Fitting a nanobody to a DUF2158 domain-containing protein

How does a binder grip a surface of β-strands where small polar threonines, charged side chains and exposed hydrophobic groups lie side by side? Covering the oily groups is generally favorable, but any polar group stripped of water needs a new partner. This site on a DUF2158 domain-containing protein from Pseudomonadota poses that problem to a nanobody.

Target: MSFQVGDVVQLNSGGPAMTVTHVGEKKFQHGGVAPIVACTWFEGTKLNKDTFKPEILSKVEKQA

Starting nanobody: EVQLVESGGGLVKPGGSLRLSCAASGRIDSYNVLAWFRQAPGKEREFVSAIYGSGVITYADSVKGRFTISRDNAKNSLYLQMNSLRAEDTAVYYCAAFYLGDGYTSTDAVSYWGQGTLVTVSS

Here is the predicted structure of the unmutated complex.
Amino acid sequence: MSFQVGDVVQLNSGGPAMTVTHVGEKKFQHGGVAPIVACTWFEGTKLNKDTFKPEILSKVEKQA
Amino acid sequence: EVQLVESGGGLVKPGGSLRLSCAASGRIDSYNVLAWFRQAPGKEREFVSAIYGSGVITYADSVKGRFTISRDNAKNSLYLQMNSLRAEDTAVYYCAAFYLGDGYTSTDAVSYWGQGTLVTVSS
């Protein structure tokens, strides 16, 4: 599944709706690359940001 | 650091419109997220809408289709156009700017807030 900036996603295990802000790659020390998806979300007035592997995210229709 | 000043609040009847403005003392394109929040009497401050540096725009479900967030980098301002206002939209509305440091975690996000502008929707 591919993601783009602006998608609203959540972890496959559940959790808050998050906004995709960047789609990129992480390089490993031993070579190779893996795709990453940077997401942000609000908890009350707190803005959170983290990166995730695409395979653990699903698109949703909720606000993030 | 940035100073944010909201304006445009007032008394309006249900179904009416208002346009809120937020003037900033620093460049608004330096922040990862610009947002509107609101706080009704006796309630917690809640998310209304955000515009991200990437151009992504999000809305709370309760305002989607009725409110429009925008920004004007040349005027260094953030706006909220509020249409089809309802009594439940009555609140103090706050402009906020969020700066996220470099990195893959959100441990040190910094937020700046305006003083608020009161919107009253009453028949």

Every structure and binding verdict here comes from computation, not measurement. Numbering is sequential along each chain rather than by an antibody scheme, and residues belong to the nanobody unless marked as the target's. Each mutant is made from and compared with the template, the best design so far.

1. Q: What is the predicted binding outcome of S106→R? A: No meaningful shift. In CDR3, serine only grazes target K49, while arginine rests against target W41. Meanwhile V33 loses target F42 and Y52 loses target T19, perhaps offsetting the new contact. The starting design remains the template.

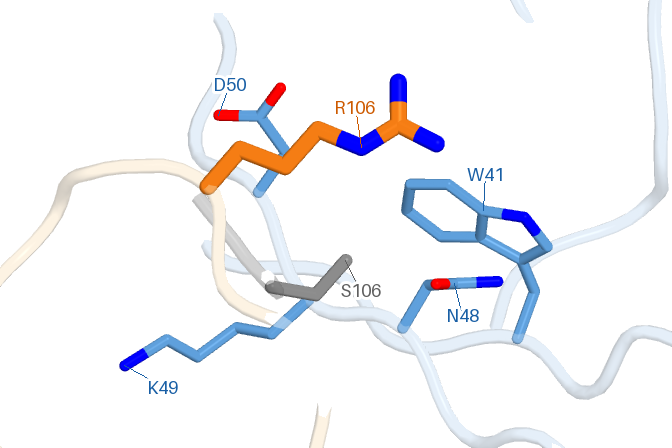
S106→R near target W41, N48, K49 and D50, with the old binder laid onto the new pose, the old side chain gray, the new one orange and target residues blue. Only one of the repeated predictions is pictured each time, with dashes for its possible hydrogen bonds; the description keeps to bonds found in a majority of the models.

2. Q: What does T107→G do to binding? A: It is predicted to enhance it. This CDR3 threonine has no stable contact, whereas glycine makes a backbone-to-backbone hydrogen bond with target K49. Glycine's flexibility plausibly lets the loop settle against the strand. L100 gains a backbone hydrogen bond to target K49 as G103 loses one, and also reaches target T40, while A50 replaces V33 against target F42. G107 is carried forward.

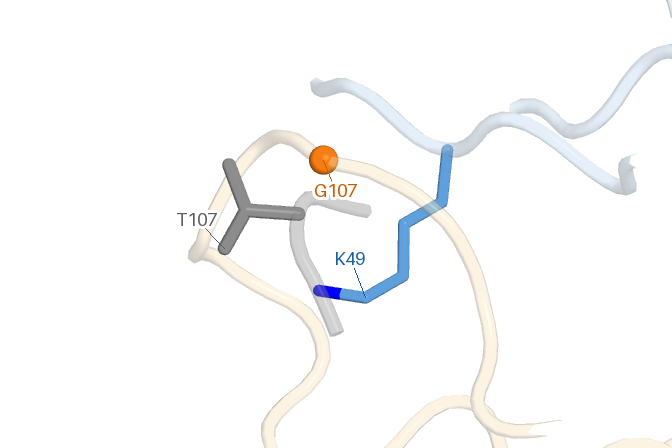
T107→G beside target K49.

3. Q: Would the mutant with G103→Y and D108→R bind more weakly than the template, or more strongly? A: More strongly, by prediction. In CDR3, G103 only brushes target A38 and T51, while tyrosine lays a broad ring against target T21 and H22. R108 lies against target K46 as aspartate does, despite now sharing its charge, and Y52 loses a hydrogen bond to target T40. The added ring may explain the gain, but neither mutation is tested alone. Both join the template.

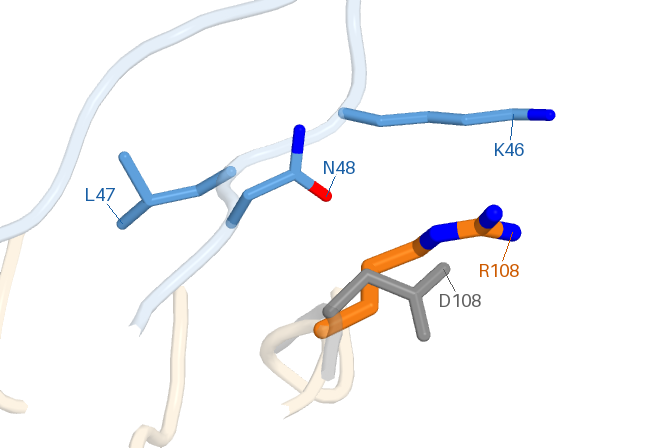
D108→R near target K46, L47 and N48.

4. Q: What binding outcome is computed for R108→E? A: Little change. Glutamate keeps the contact with target K46 and removes the pairing of positive charges, to no evident benefit. Charge seems to matter little here, possibly because water screens it. R108 stays.

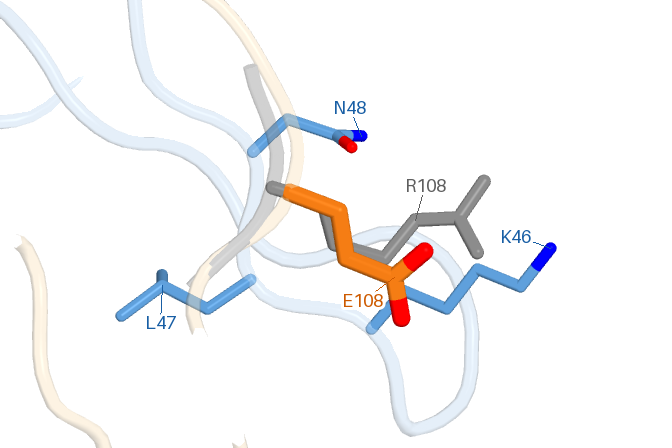
R108→E near target K46, L47 and N48.

5. Q: How does Y104→S affect binding? A: It leaves predicted binding about the same. The CDR3 tyrosine hydrogen-bonds to target H22 and lies against target H22 and I36, whereas serine merely skims target T51. Y103 trades target T21 for A38, and T105 loses a backbone hydrogen bond to target K49. The contacts do not explain why these losses cost so little. Y104 is retained.

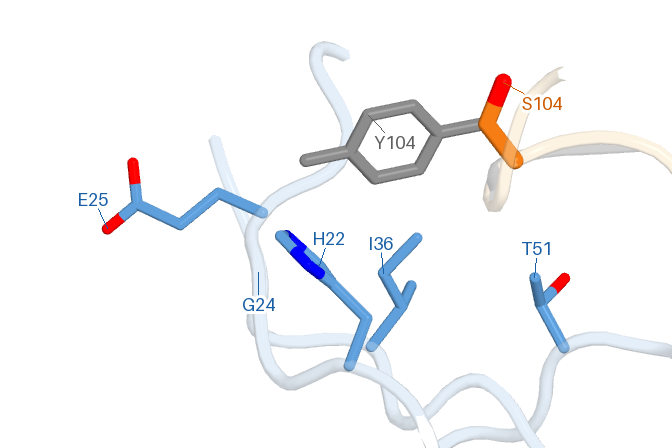
Y104→S with target H22, G24, E25, I36 and T51.

6. Q: Would F98→M with S106→L weaken binding or strengthen it? A: Weaken it greatly, the prediction says. Both CDR3 positions keep their partners: target F42 and L47 for residue 98, and target D50 for residue 106. The contacts therefore do not explain the drop. Flexible methionine may fit less snugly than a ring, or leucine may suit an acidic neighbor poorly. Neither is kept.

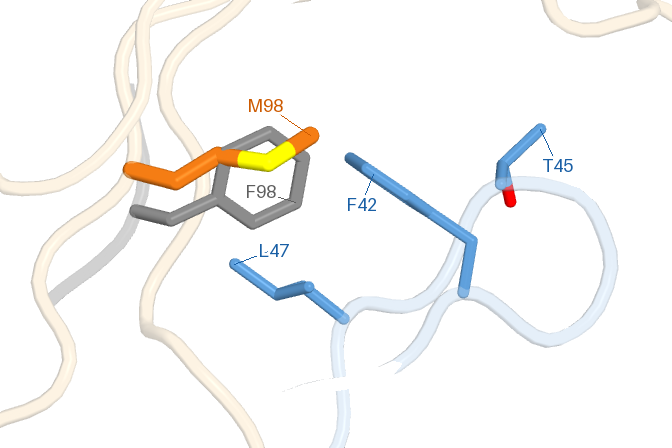
F98→M with target F42, T45 and L47.

7. Q: What is the expected binding outcome of F98→I with S106→R? A: A reduction. Isoleucine still meets target F42 and L47, and arginine adds a salt bridge to the existing contact with target D50. Y52 also regains its hydrogen bond to target T40, and V56 touches target V5. A loss despite these gains hints that position 98 prefers an aromatic ring, though the pairing leaves this uncertain. The template stands.

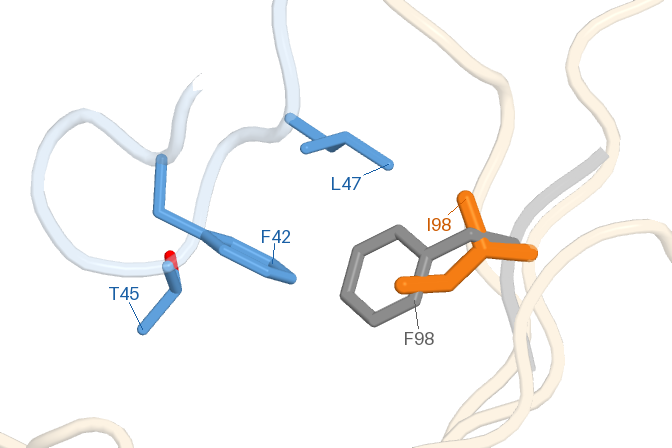
F98→I with target F42, T45 and L47.

8. Q: What do V33→M and T105→D do to binding? A: They severely impair it in the model. In CDR1, V33 touches target L47, whereas methionine meets target T19. In CDR3, T105 hydrogen-bonds to target K49, but aspartate finds no lasting partner despite its complementary charge. The nanobody shifts, and Y103 leaves target T21. Added bulk or lost hydrogen bonds could be responsible, and both mutations are dropped.

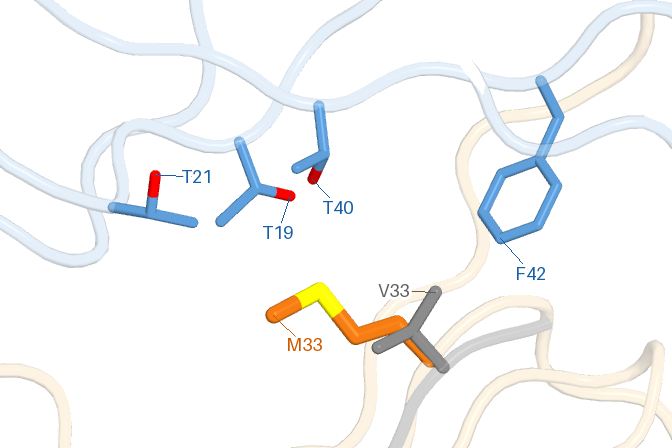
V33→M near target T19, T21, T40 and F42, with the old binder laid onto the new pose.

9. Q: Would the Y52→H mutant bind more weakly or more strongly? A: Far more weakly, by prediction. This CDR2 tyrosine covers target T19 and T21, and with histidine no reliable binding arrangement emerges. The smaller, more polar ring may cover the threonines' methyl groups poorly. Y52 stays.

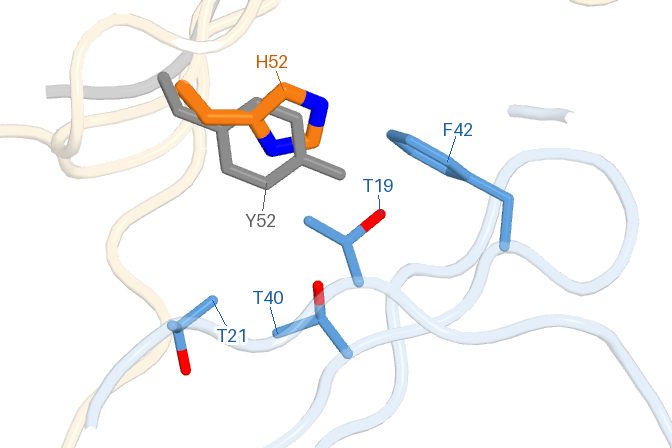
Y52→H, laid onto the template's pose, near target T19, T21, T40 and F42.

10. Q: What is the predicted binding outcome of F98→G with Y103→F? A: A large reduction, with no dependable pose. Glycine removes the ring that meets target F42 and L47, while phenylalanine removes a hydroxyl from the ring at target T21 and H22. The first is chemically more drastic, but their effects cannot be separated. Neither is carried forward.

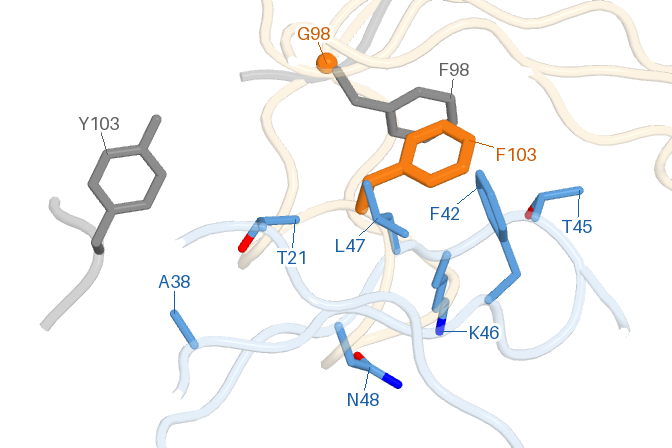
Y103→F and F98→G, laid onto the template's pose, near target T21, A38, F42 and L47.

11. Q: How do Y59→Q and S106→D affect binding? A: They leave it essentially unchanged in the model. Position 59 in CDR2 has no persistent target contact with either side chain. D106 stays against target D50 despite their shared negative charge, and Y52 regains its hydrogen bond to target T40. Any repulsion appears small or compensated. The template is unchanged.

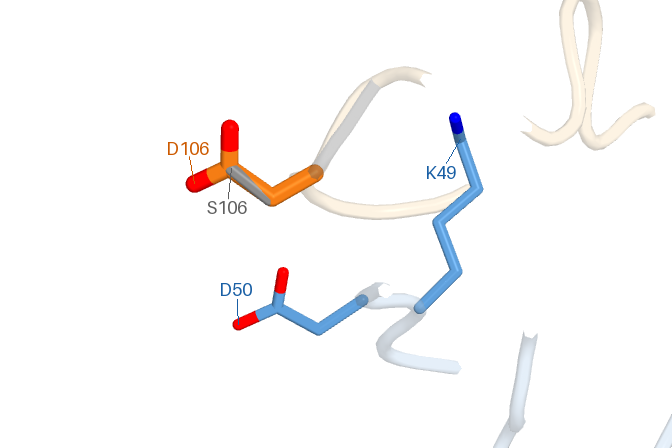
S106→D beside target K49 and D50.

12. Q: Would the G101→F mutant bind more weakly or more strongly? A: Probably neither, as the predictions are roughly equal. This CDR3 glycine grazes target K49, and the new ring finds nothing steady to rest on. D102 gains a salt bridge to target K49 while L100 loses target L47, changes that may cancel. G101 remains.

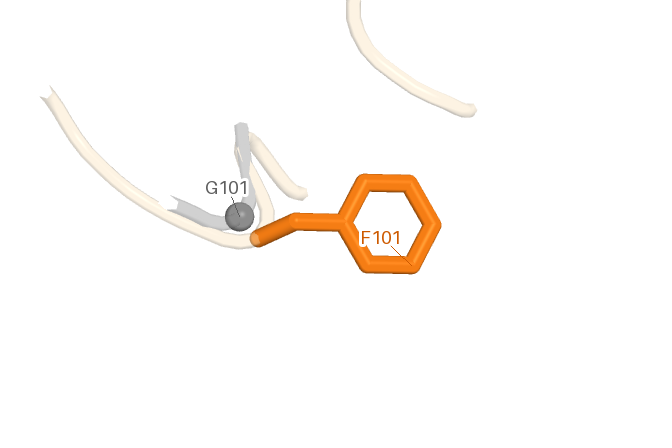
G101→F, with no target residue close enough to draw.

13. Q: What binding outcome is computed for Y52→E with L100→Y? A: A steep reduction, and the nanobody cannot be placed with confidence. Glutamate puts a charge where a ring covers target T19 and T21. In CDR3, L100 nestles among target T40, L47 and K49, where tyrosine may be too large. Position 52 is already sensitive on its own, so the share due to Y100 is unclear. Both are discarded.

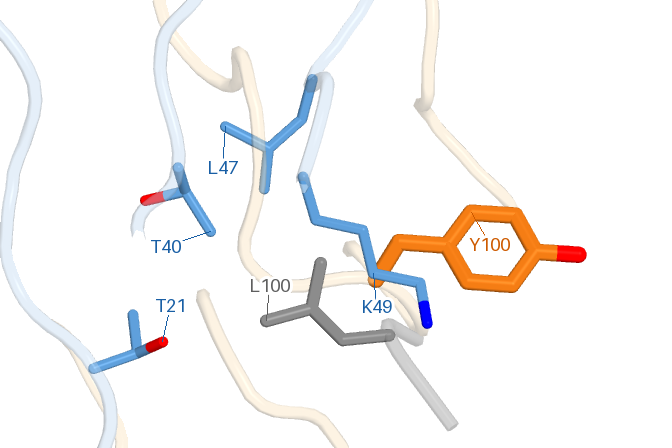
L100→Y, laid onto the template's pose, near target T21, T40, L47 and K49.

14. Q: What do L100→D and G107→Q do to binding? A: They are predicted to impair it greatly, leaving no trustworthy pose. Both template residues make backbone hydrogen bonds with target K49. Aspartate is a poor substitute for leucine's hydrophobic surface, and glutamine may hinder the loop's close approach, so either could contribute. The template holds.

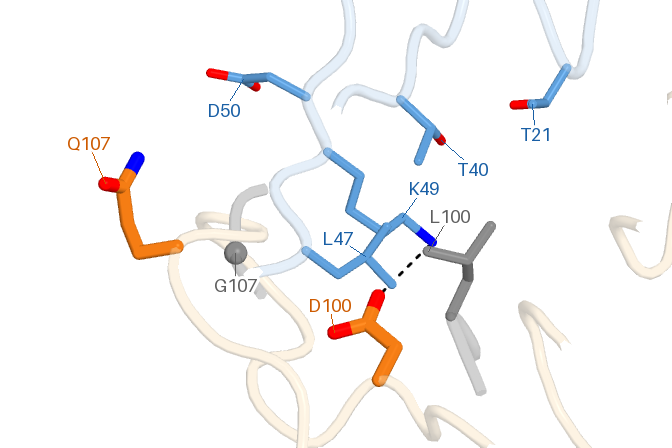
L100→D and G107→Q with target T21, T40, L47, K49 and D50.

15. Q: Would V56→H with S106→R bind more weakly than the template, or more strongly? A: More strongly, the model suggests. In CDR2, valine simply touches target G6. Histidine keeps that contact, hydrogen-bonds to the same residue's backbone and reaches target T19. R106 lies against target D50, as serine does. Histidine's polar ring is a plausible source of the gain, but S106→R is tested alone only on the starting design, so the credit stays shared. Both enter the template.

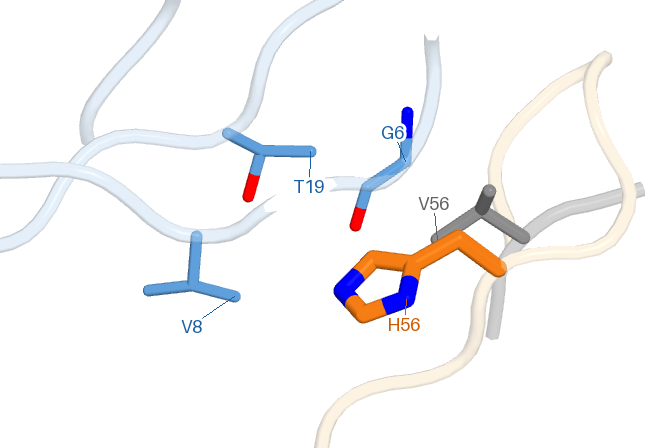
V56→H with target G6, V8 and T19.

16. Q: What is the expected binding outcome of G107→N? A: A large reduction. Asparagine preserves the backbone pairing with target K49 and adds hydrogen bonding and packing there, while Y103 loses target T21. These contacts hardly explain so large a fall. Since threonine also fares worse than glycine, a side chain here may strain the loop. G107 stays.

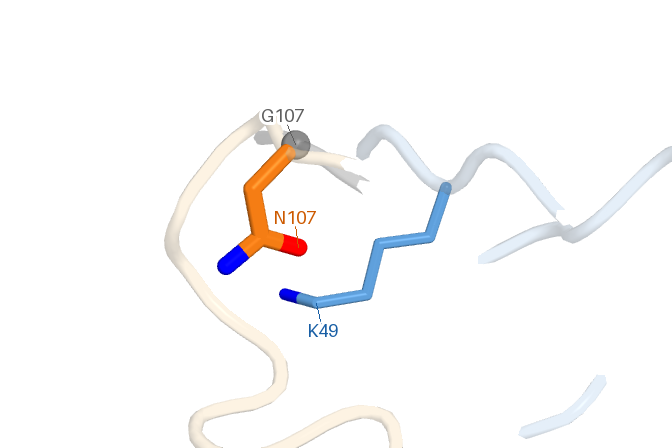
G107→N beside target K49.

17. Q: What does A109→M do to binding? A: It sharply impairs predicted binding. This CDR3 alanine touches target L47 and pairs with its backbone. Methionine keeps both interactions and extends to target T40 and K49, while L100 loses target T40. The longer side chain may be crowding the leucine. A109 is retained.

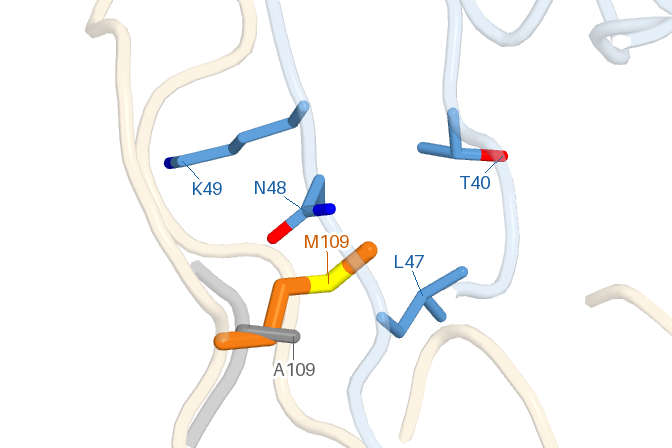
A109→M with target T40, L47, N48 and K49.

The best design overall is mutant 15, which carries V56→H, G103→Y, S106→R, T107→G and D108→R. It is predicted to bind far better than the start, with moderate confidence in the modelled interface.

Final nanobody: EVQLVESGGGLVKPGGSLRLSCAASGRIDSYNVLAWFRQAPGKEREFVSAIYGSGHITYADSVKGRFTISRDNAKNSLYLQMNSLRAEDTAVYYCAAFYLGDYYTRGRAVSYWGQGTLVTVSS

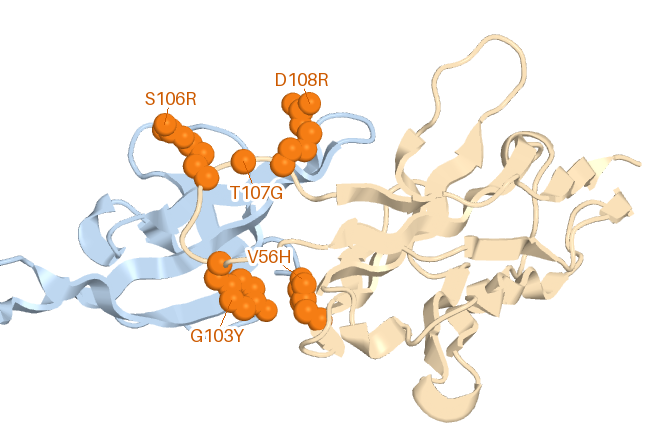
The final complex, with the target pale blue, the nanobody pale orange and side chains that differ from the start as orange spheres.

The predictions favor hydrophobic cover for target F42, T45 and L47, supplied by V33, A50, F98 and framework residues F37, R45, F47 and W113. They favor tyrosine at 52 over target T19 and T21. On the less certain evidence of paired mutations, they also favor phenylalanine at 98, leucine at 100, tyrosine at 103 and hydrogen-bonding residues such as H56 and T105. Where CDR3 pairs with the backbone of target K49 and L47, small residues do best: glycine at 107 and alanine at 109.

The changes to avoid are added bulk at those two positions, even when it brings new contacts, and replacement of Y52 or, probably, F98 and L100. Matching charges at 106 and 108 offers little predicted benefit in itself. This target appears to reward a close backbone fit and well-sized packing groups more than complementary charge.